# Side-chain swaps in a nanobody against a VapC ribonuclease

The surface considered here belongs to a bacterial PIN domain ribonuclease of the VapC toxin family. It spans helices and adjoining loops, with aromatic and aliphatic side chains flanked by lysines. All structures and outcomes below came from computer prediction, and none was tested experimentally.

Target sequence: MIVLDTHTLLWWIDASAPLPVKATKIIKQAIQKKSLYISAMSFWEIAMLHKKGRLALSLEIHTWVEKVLLLPSLHIIDPTPSILINSLQLQGLSPDPADRIIVATALKLGFPLVTKDQAITSSGVVKTIWD

Starting nanobody sequence: QVQLQESGGGLVQPGGSLRLSCAASGTIDIFSQMGWYRQAPGKERELVASIFADLFIKYAESVEGRFTISRDNVKNTLYLQMNSLKPEDTAMYYCRDRFDDSWGQGTQVTVSS

The predicted pose of the binder on its target:
């Protein structure tokens, strides 16, 4: 059972980005067990980056999201009041609200976060998987 | 492991068309990310087109509008329809299954006047 950060979700869908063997293996296992999770905040982050011209999508954004929601092994976790409050209590993380909410989501679920982000990994706040 | 075999390459004039095929030895997982890559001499291998779960298709900017990726899950075959070919499309073309980290042997495409 795993949570993907926003970057990992995009790299999983986009073949041009490298995924290490370990991350690929754990994602494949999570798909088979229907235990792949993302925070709904990843969609906000994608939409924000797309609006700012920092992320190109192959489809119009609403259509792109609709297709992600069709992936049958993927669970979307909405930020609850407790997730939102707890995200502000995390020490040693970037002030970026999306990162904080994604990490707080992984902590509430008790699942590791699949992320390349060294600031998240070195913080020790959540168990991470990459390589 | 899935074994991949490309075919359909060849010599073609600028403006011509080719259709590449990639046959798989077994069932391709419907959640597998399949793609076509190419490598010109002296260059790194680059993504040309990818297809994921029959829902997401991506093209390199240099081929968008000219190439079409598709997949036949009954035949376990990946296709690349290449139209309006240009000399810069000359490369060895490879098929990849990203989840199994499987590559084909490649098929040469040469576009020359």
């Amino acid at each position: 059972m795993i949570v993907l950060d926003t970057h990992t979700l995009l790299w999983w869908i986009d073949a041009s980005a490298p995924l290490p063997v370990k991350a690929t293996k754990i994602i494949k296992q999570a798909i088979q067990k229907k235990s792949l999770y993302i925070s709904a905040m990843s969609f906000w982050e994608i939409a924000m980056l797309h609006k700012k011209g920092r992320l190109a999508l192959s489809l119009e954004i609403h259509t792109w999201v609709e297709k992600v929601l069709l992936l049958p092994s993927l669970h979307i976790i909405d930020p609850t009041p407790s997730i939102l409050i707890n995200s502000l209590q995390l020490q040693g993380l970037s002030p970026d609200p999306a990162d904080r909410i994604i990490v707080a989501t992984a902590l509430k679920l008790g699942f590791p976060l699949v992320t390349k982000d060294q600031a998240i990994t070195s913080s020790g706040v959540v168990k991470t998987i990459w390589d | 492991q899935v074994q991949l075999q490309e075919s359909g390459g060849g010599l073609v004039q600028p403006g011509g068309s080719l259709r590449l095929s990639c046959a798989a030895s077994g069932t391709i997982d419907i959640f597998s990310q399949m793609g076509w890559y190419r490598q010109a001499p002296g260059k790194e291998r680059e993504l040309v087109a990818s297809i994921f779960a029959d829902l997401f298709i991506k093209y390199a900017e240099s081929v968008e509008g000219r190439f079409t990726i598709s997949r036949d899950n009954v035949k376990n075959t990946l296709y690349l329809q290449m139209n309006s070919l240009k000399p810069e499309d000359t490369a060895m073309y490879y098929c990849r299954d990203r989840f199994d980290d499987s590559w084909g042997q490649g098929t040469q495409v040469t576009v020359s006047s």

Numbering is sequential along each chain, with no antibody numbering scheme. Each trial made its swaps together on the parent, the best design so far. The first parent, the starting nanobody, could not be placed reliably on the target.

## Trial 1: S to G at position 50, L to Q at 55, K to V at 58

These swaps fell in the binder's CDR2 loop, where the old residues had no established contacts. The substitutions reduced predicted affinity and were discarded. The variant also lacked a reliable placement, so no contact explained the decline.

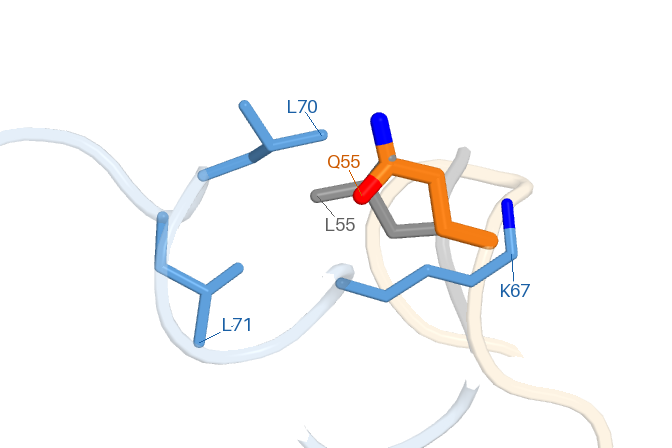
L to Q at binder position 55 with target K67, L70 and L71, showing the old side chain in gray, the new in orange and the target in blue. The close-ups each come from a single predicted structure, whose polar contacts are dashed; the text counts only contacts that most of the models share.

## Trial 2: F to Y at position 31, F to G at 52, D to N at 100

CDR1 gained a hydroxyl, CDR2 lost a ring and CDR3 lost a charge, all at positions without known partners. After these swaps, the binder was predicted to bind more loosely, and the parent stayed. Its position remained uncertain, leaving the cause open.

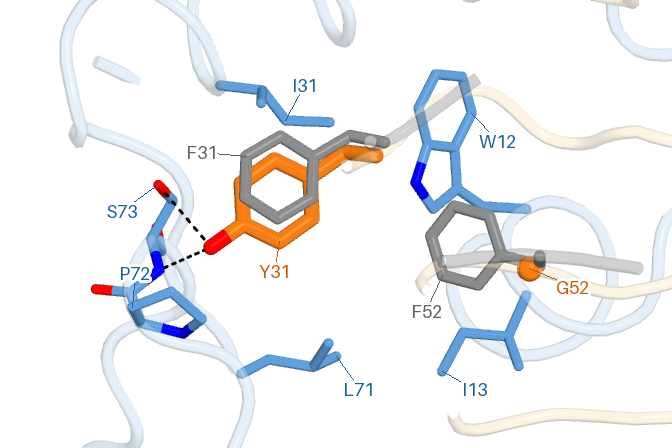
F to Y at binder position 31 and F to G at 52, with target W12, I13, I31 and L71.

## Trial 3: Q to I at position 33, R to F at 98, F to R at 99

A polar CDR1 residue became hydrophobic, while a ring and a charge traded places in CDR3. None had defined contacts. The swaps weakened predicted binding and were dropped. No dependable interface emerged to suggest why.

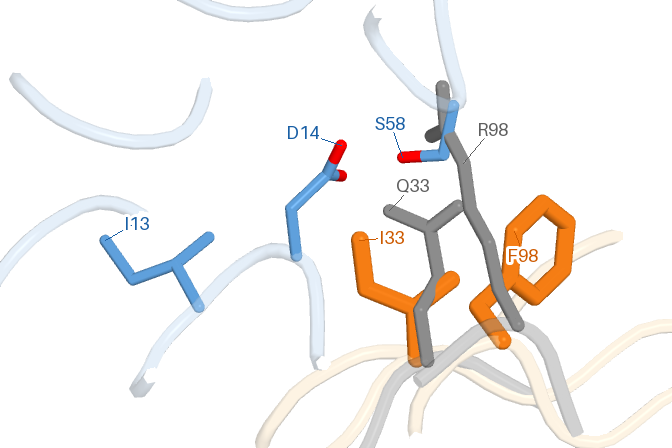
R to F at binder position 98 and Q to I at 33, with target I13, D14 and S58 and the parent overlaid on the new pose.

## Trial 4: F to I at position 31, F to W at 52, R to S at 98

One ring became aliphatic, another grew, and the long arginine became small and neutral, again without known partners. Set against the parent, this variant was a weaker binder in the model and was rejected. It too had no trustworthy contacts to interpret.

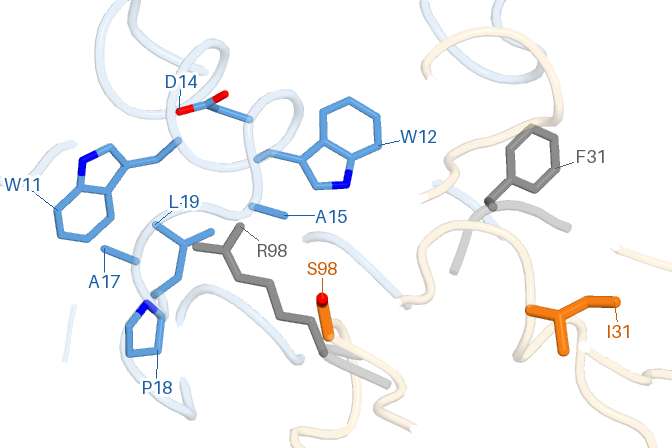
R to S at binder position 98 and F to I at 31, with target W11, W12, A15 and L19.

## Trial 5: F to L at position 31, A to G at 53

Both side chains, in CDR1 and CDR2, became smaller, and neither had an assigned contact. The substitutions lowered predicted affinity and were not kept. Glycine may have loosened CDR2, but the placement was too uncertain to tell.

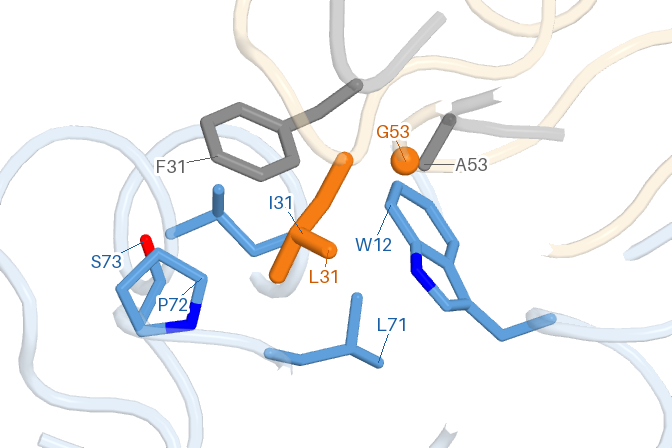
F to L at binder position 31 and A to G at 53, with target W12, I31, L71 and P72.

## Trial 6: F to P at position 52, K to P at 58

Two CDR2 residues without established partners became proline, which restricts the backbone. Afterwards the binder was expected to bind more loosely, so the parent remained. Loop distortion was plausible, although no reliable complex supported it.

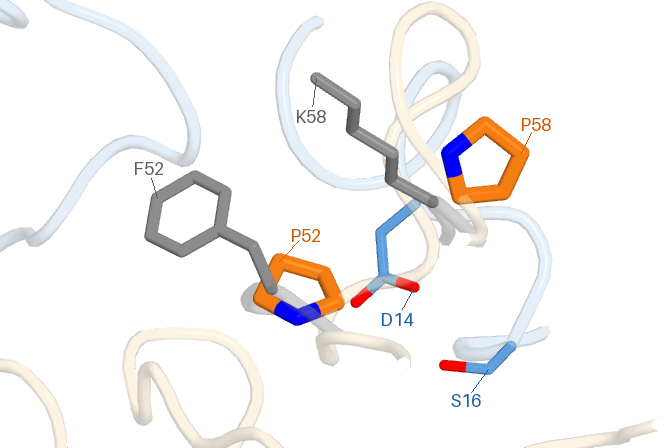
F to P at binder position 52 and K to P at 58, with target D14 and S16 and the parent overlaid on the new pose.

## Trial 7: Q to S at position 33, R to Y at 98

A polar CDR1 side chain shrank and a CDR3 charge became an aromatic ring. Neither old residue had known contacts. The swaps greatly improved predicted binding, and the variant became the parent.

The nanobody now had a well-defined position. Its Y98 lay against target W11, W12, A15, A17 and L19, and hydrogen-bonded to the backbone of W11 and A17. Binder S33 only grazed target A15. Tyrosine probably suited this site by pairing a ring for the nonpolar side chains with a hydroxyl for the backbone. Serine may have made room, and the two contributions could not be separated.

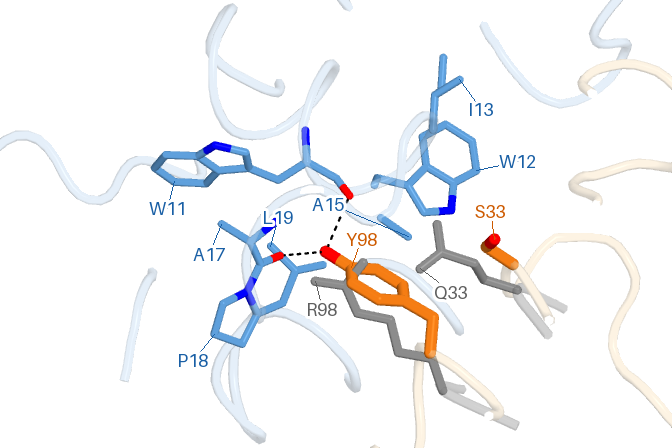
R to Y at binder position 98 and Q to S at 33, with target W11, W12, A15, A17 and L19.

## Trial 8: F to L at position 31, F to L at 99, D to N at 101

Binder F31 had touched target W12, I31 and P72, with a backbone hydrogen bond to W12. Binder F99 had met target W12, T24 and K28, while binder D101 had no persistent partner. The variant was predicted to be a stronger binder than the parent and replaced it.

Binder L31 preserved the old contacts, L99 additionally reached target I27, and N101 remained unengaged. Elsewhere, binder K58 gained a hydrogen bond to the backbone of target D14. Leucine may have fitted the helix face better than a flat ring, though no swap was isolated. The swap at 31 had also appeared in trial 5, with a different outcome on a different background.

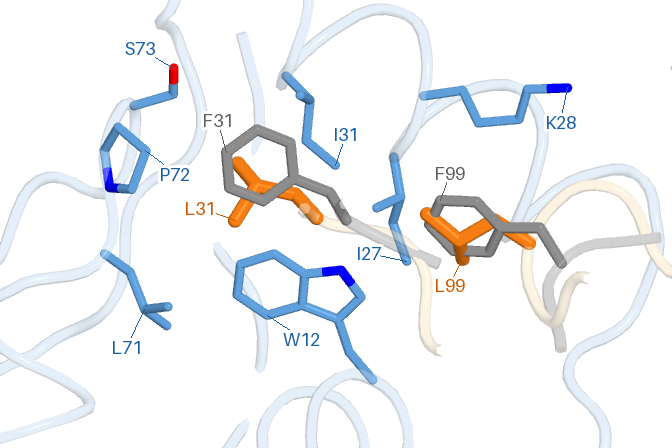
F to L at binder positions 99 and 31, with target W12, I27, K28, I31 and P72.

## Trial 9: L to G at position 31, F to Y at 52, Y to T at 98

All three old residues had touched target W12, and binder F52 had also met target I13 and L71. The substitutions sharply reduced predicted affinity and were discarded. The defined binding position disappeared. Glycine and threonine probably left too little hydrophobic surface around W12, while the added hydroxyl at 52 may have lacked a partner.

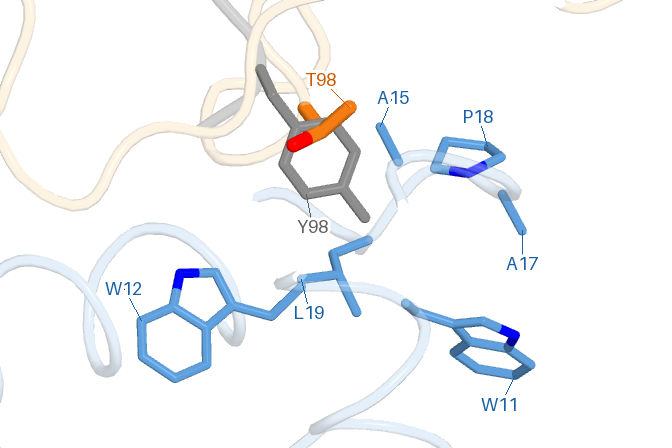
Y to T at binder position 98, with target W11, W12, A15, A17 and L19.

## Trial 10: L to F at position 31, F to I at 52, Y to R at 98

The same residues around target W12 changed, two reverting to their starting identities. After these swaps, the binder was predicted to bind far more loosely, and the parent stood. No reliable placement survived. Phenylalanine at 31 had been accommodated in trial 7, so losing the rings at 52 and 98 seemed the likelier cause.

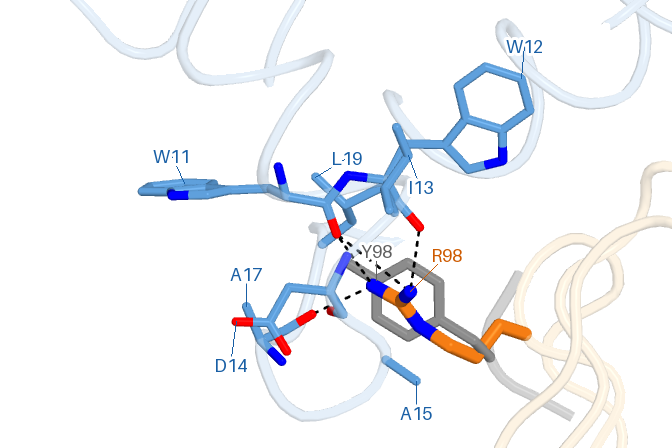
Y to R at binder position 98, with target W11, W12, A15, A17 and L19.

## Trial 11: A to G at position 53, F to Y at 56, L to P at 99

Binder A53 had brushed target L71, and binder F56 had nestled among target I13, L59, W64, K67 and V68. Binder L99 had rested on the helix bearing target I27. The swaps greatly weakened predicted binding and were dropped. The model no longer settled on an interface. A hydroxyl in a largely nonpolar pocket, a looser CDR2 or a proline-constrained CDR3 could each have contributed.

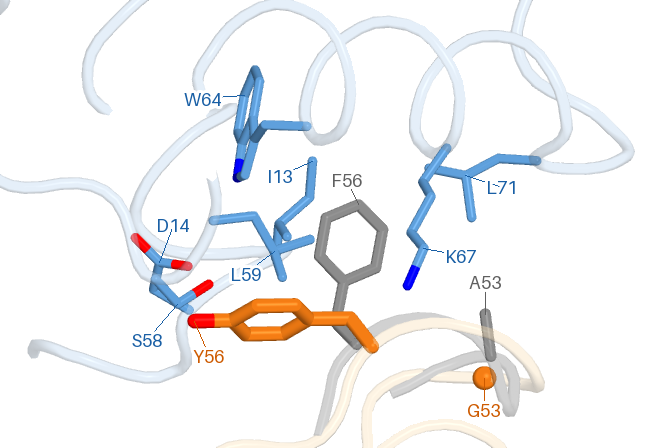
F to Y at binder position 56 and A to G at 53, overlaid on the parent's pose, with target I13, L59, W64, K67 and L71.

## Trial 12: L to N at position 55, L to I at 99

Binder L55 had lain against target K67 and L70, with a backbone hydrogen bond to K67. Binder L99 had touched target W12, T24, I27 and K28. Relative to the parent, the variant was a much weaker binder in the model and was rejected. Its placement became unreliable. Asparagine may have been too polar beside L70, or isoleucine's branch near the backbone may have fitted poorly.

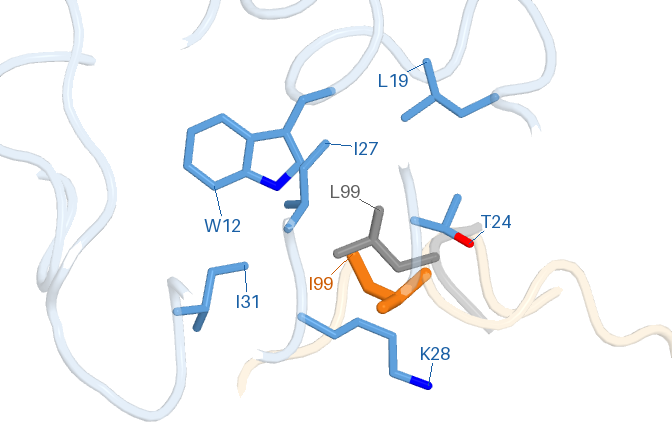
L to I at binder position 99, overlaid on the parent's pose, with target W12, T24, I27 and K28.

## Trial 13: L to E at position 31, S to I at 33, Y to I at 98

Binder L31 had sat among target W12, I31 and P72, binder S33 beside target A15, and binder Y98 against the target's W11 to L19 segment. The substitutions strongly reduced predicted affinity and were not kept. No credible interface remained. Likely costs included a charge in a hydrophobic patch, crowding at 33 and the loss of tyrosine's ring and hydroxyl.

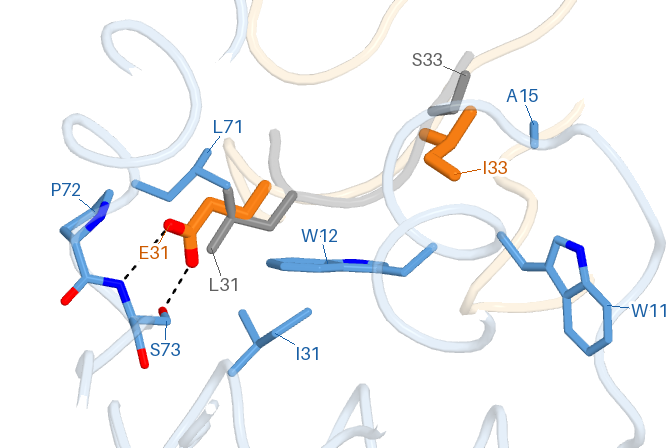
L to E at binder position 31 and S to I at 33, with target W12, A15, I31 and P72.

## Trial 14: S to N at position 33, F to K at 52

Binder S33 had made marginal contact with target A15, while binder F52 had covered target W12, I13 and L71. After the swaps, the binder was expected to bind much more loosely, so the parent was retained. The variant could not be positioned reliably. Lysine probably suited those nonpolar partners poorly, and asparagine may have been too bulky.

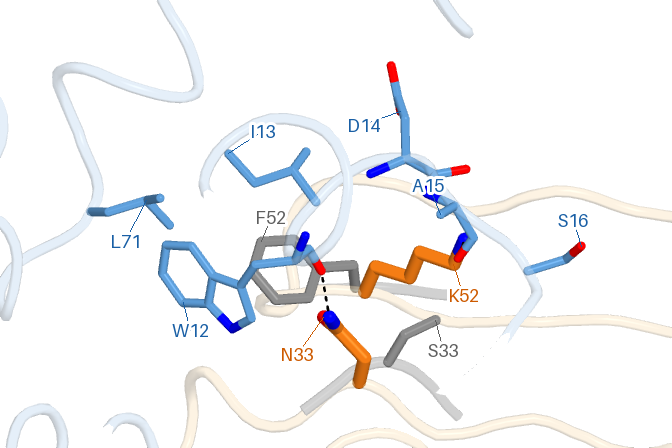
F to K at binder position 52 and S to N at 33, with target W12, I13, A15 and L71.

## Trial 15: L to E at position 55, Y to S at 98, L to A at 99

Binder L55 had contacted target K67 and L70, while binder Y98 and L99 had both leaned on target W12 and its surroundings. The swaps severely weakened predicted binding and were discarded.

The nanobody shifted. Its E55 formed a salt bridge with target K67, but its S98 and A99 only skimmed target T24, and its L31 left target W12. Binder K58 moved its hydrogen bond from the backbone of target D14 to that of target A56, and binder S50 bonded to the D14 backbone instead. These polar contacts apparently could not replace the lost hydrophobic ones.

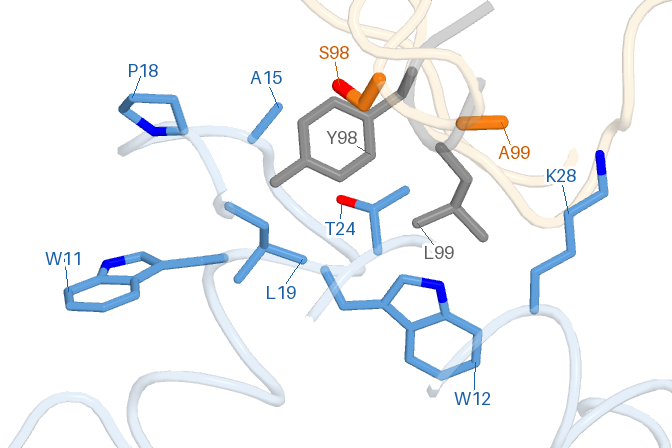
Y to S at binder position 98 and L to A at 99, with target W11, W12, L19, T24 and K28.

## The resulting design and the target's preferences

The best design came from trial 8. It carried L31, S33, Y98, L99 and N101, had a confidently modelled interface, and was predicted to bind far better than the starting nanobody.

Final nanobody sequence: QVQLQESGGGLVQPGGSLRLSCAASGTIDILSSMGWYRQAPGKERELVASIFADLFIKYAESVEGRFTISRDNVKNTLYLQMNSLKPEDTAMYYCRDYLDNSWGQGTQVTVSS

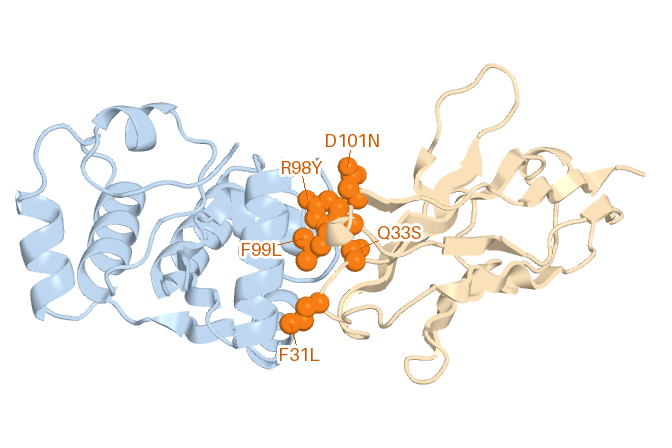
The final complex, with the target pale blue, the binder pale orange and side chains that differ from the start as orange spheres.

The predictions favored hydrophobic cover around target W12, supplied by binder L31, F52, Y98 and L99. Position 98 did best with tyrosine, which also hydrogen-bonded to the target backbone, alongside a small serine at 33. Positions 31 and 99 accepted phenylalanine, although the best design had leucine at both.

A second hydrophobic patch paired binder F56 with the pocket around target W64, and binder L55 with target K67 and L70. Polar support came from binder K58, bonded to the backbone of target D14, and binder D100, in a salt bridge with target K28.

The predictions disfavored designs that shrank these hydrophobic side chains drastically, made them polar or charged, enlarged position 33, or put proline or isoleucine at 99. Because swaps always came in groups, each single-position preference remained an inference.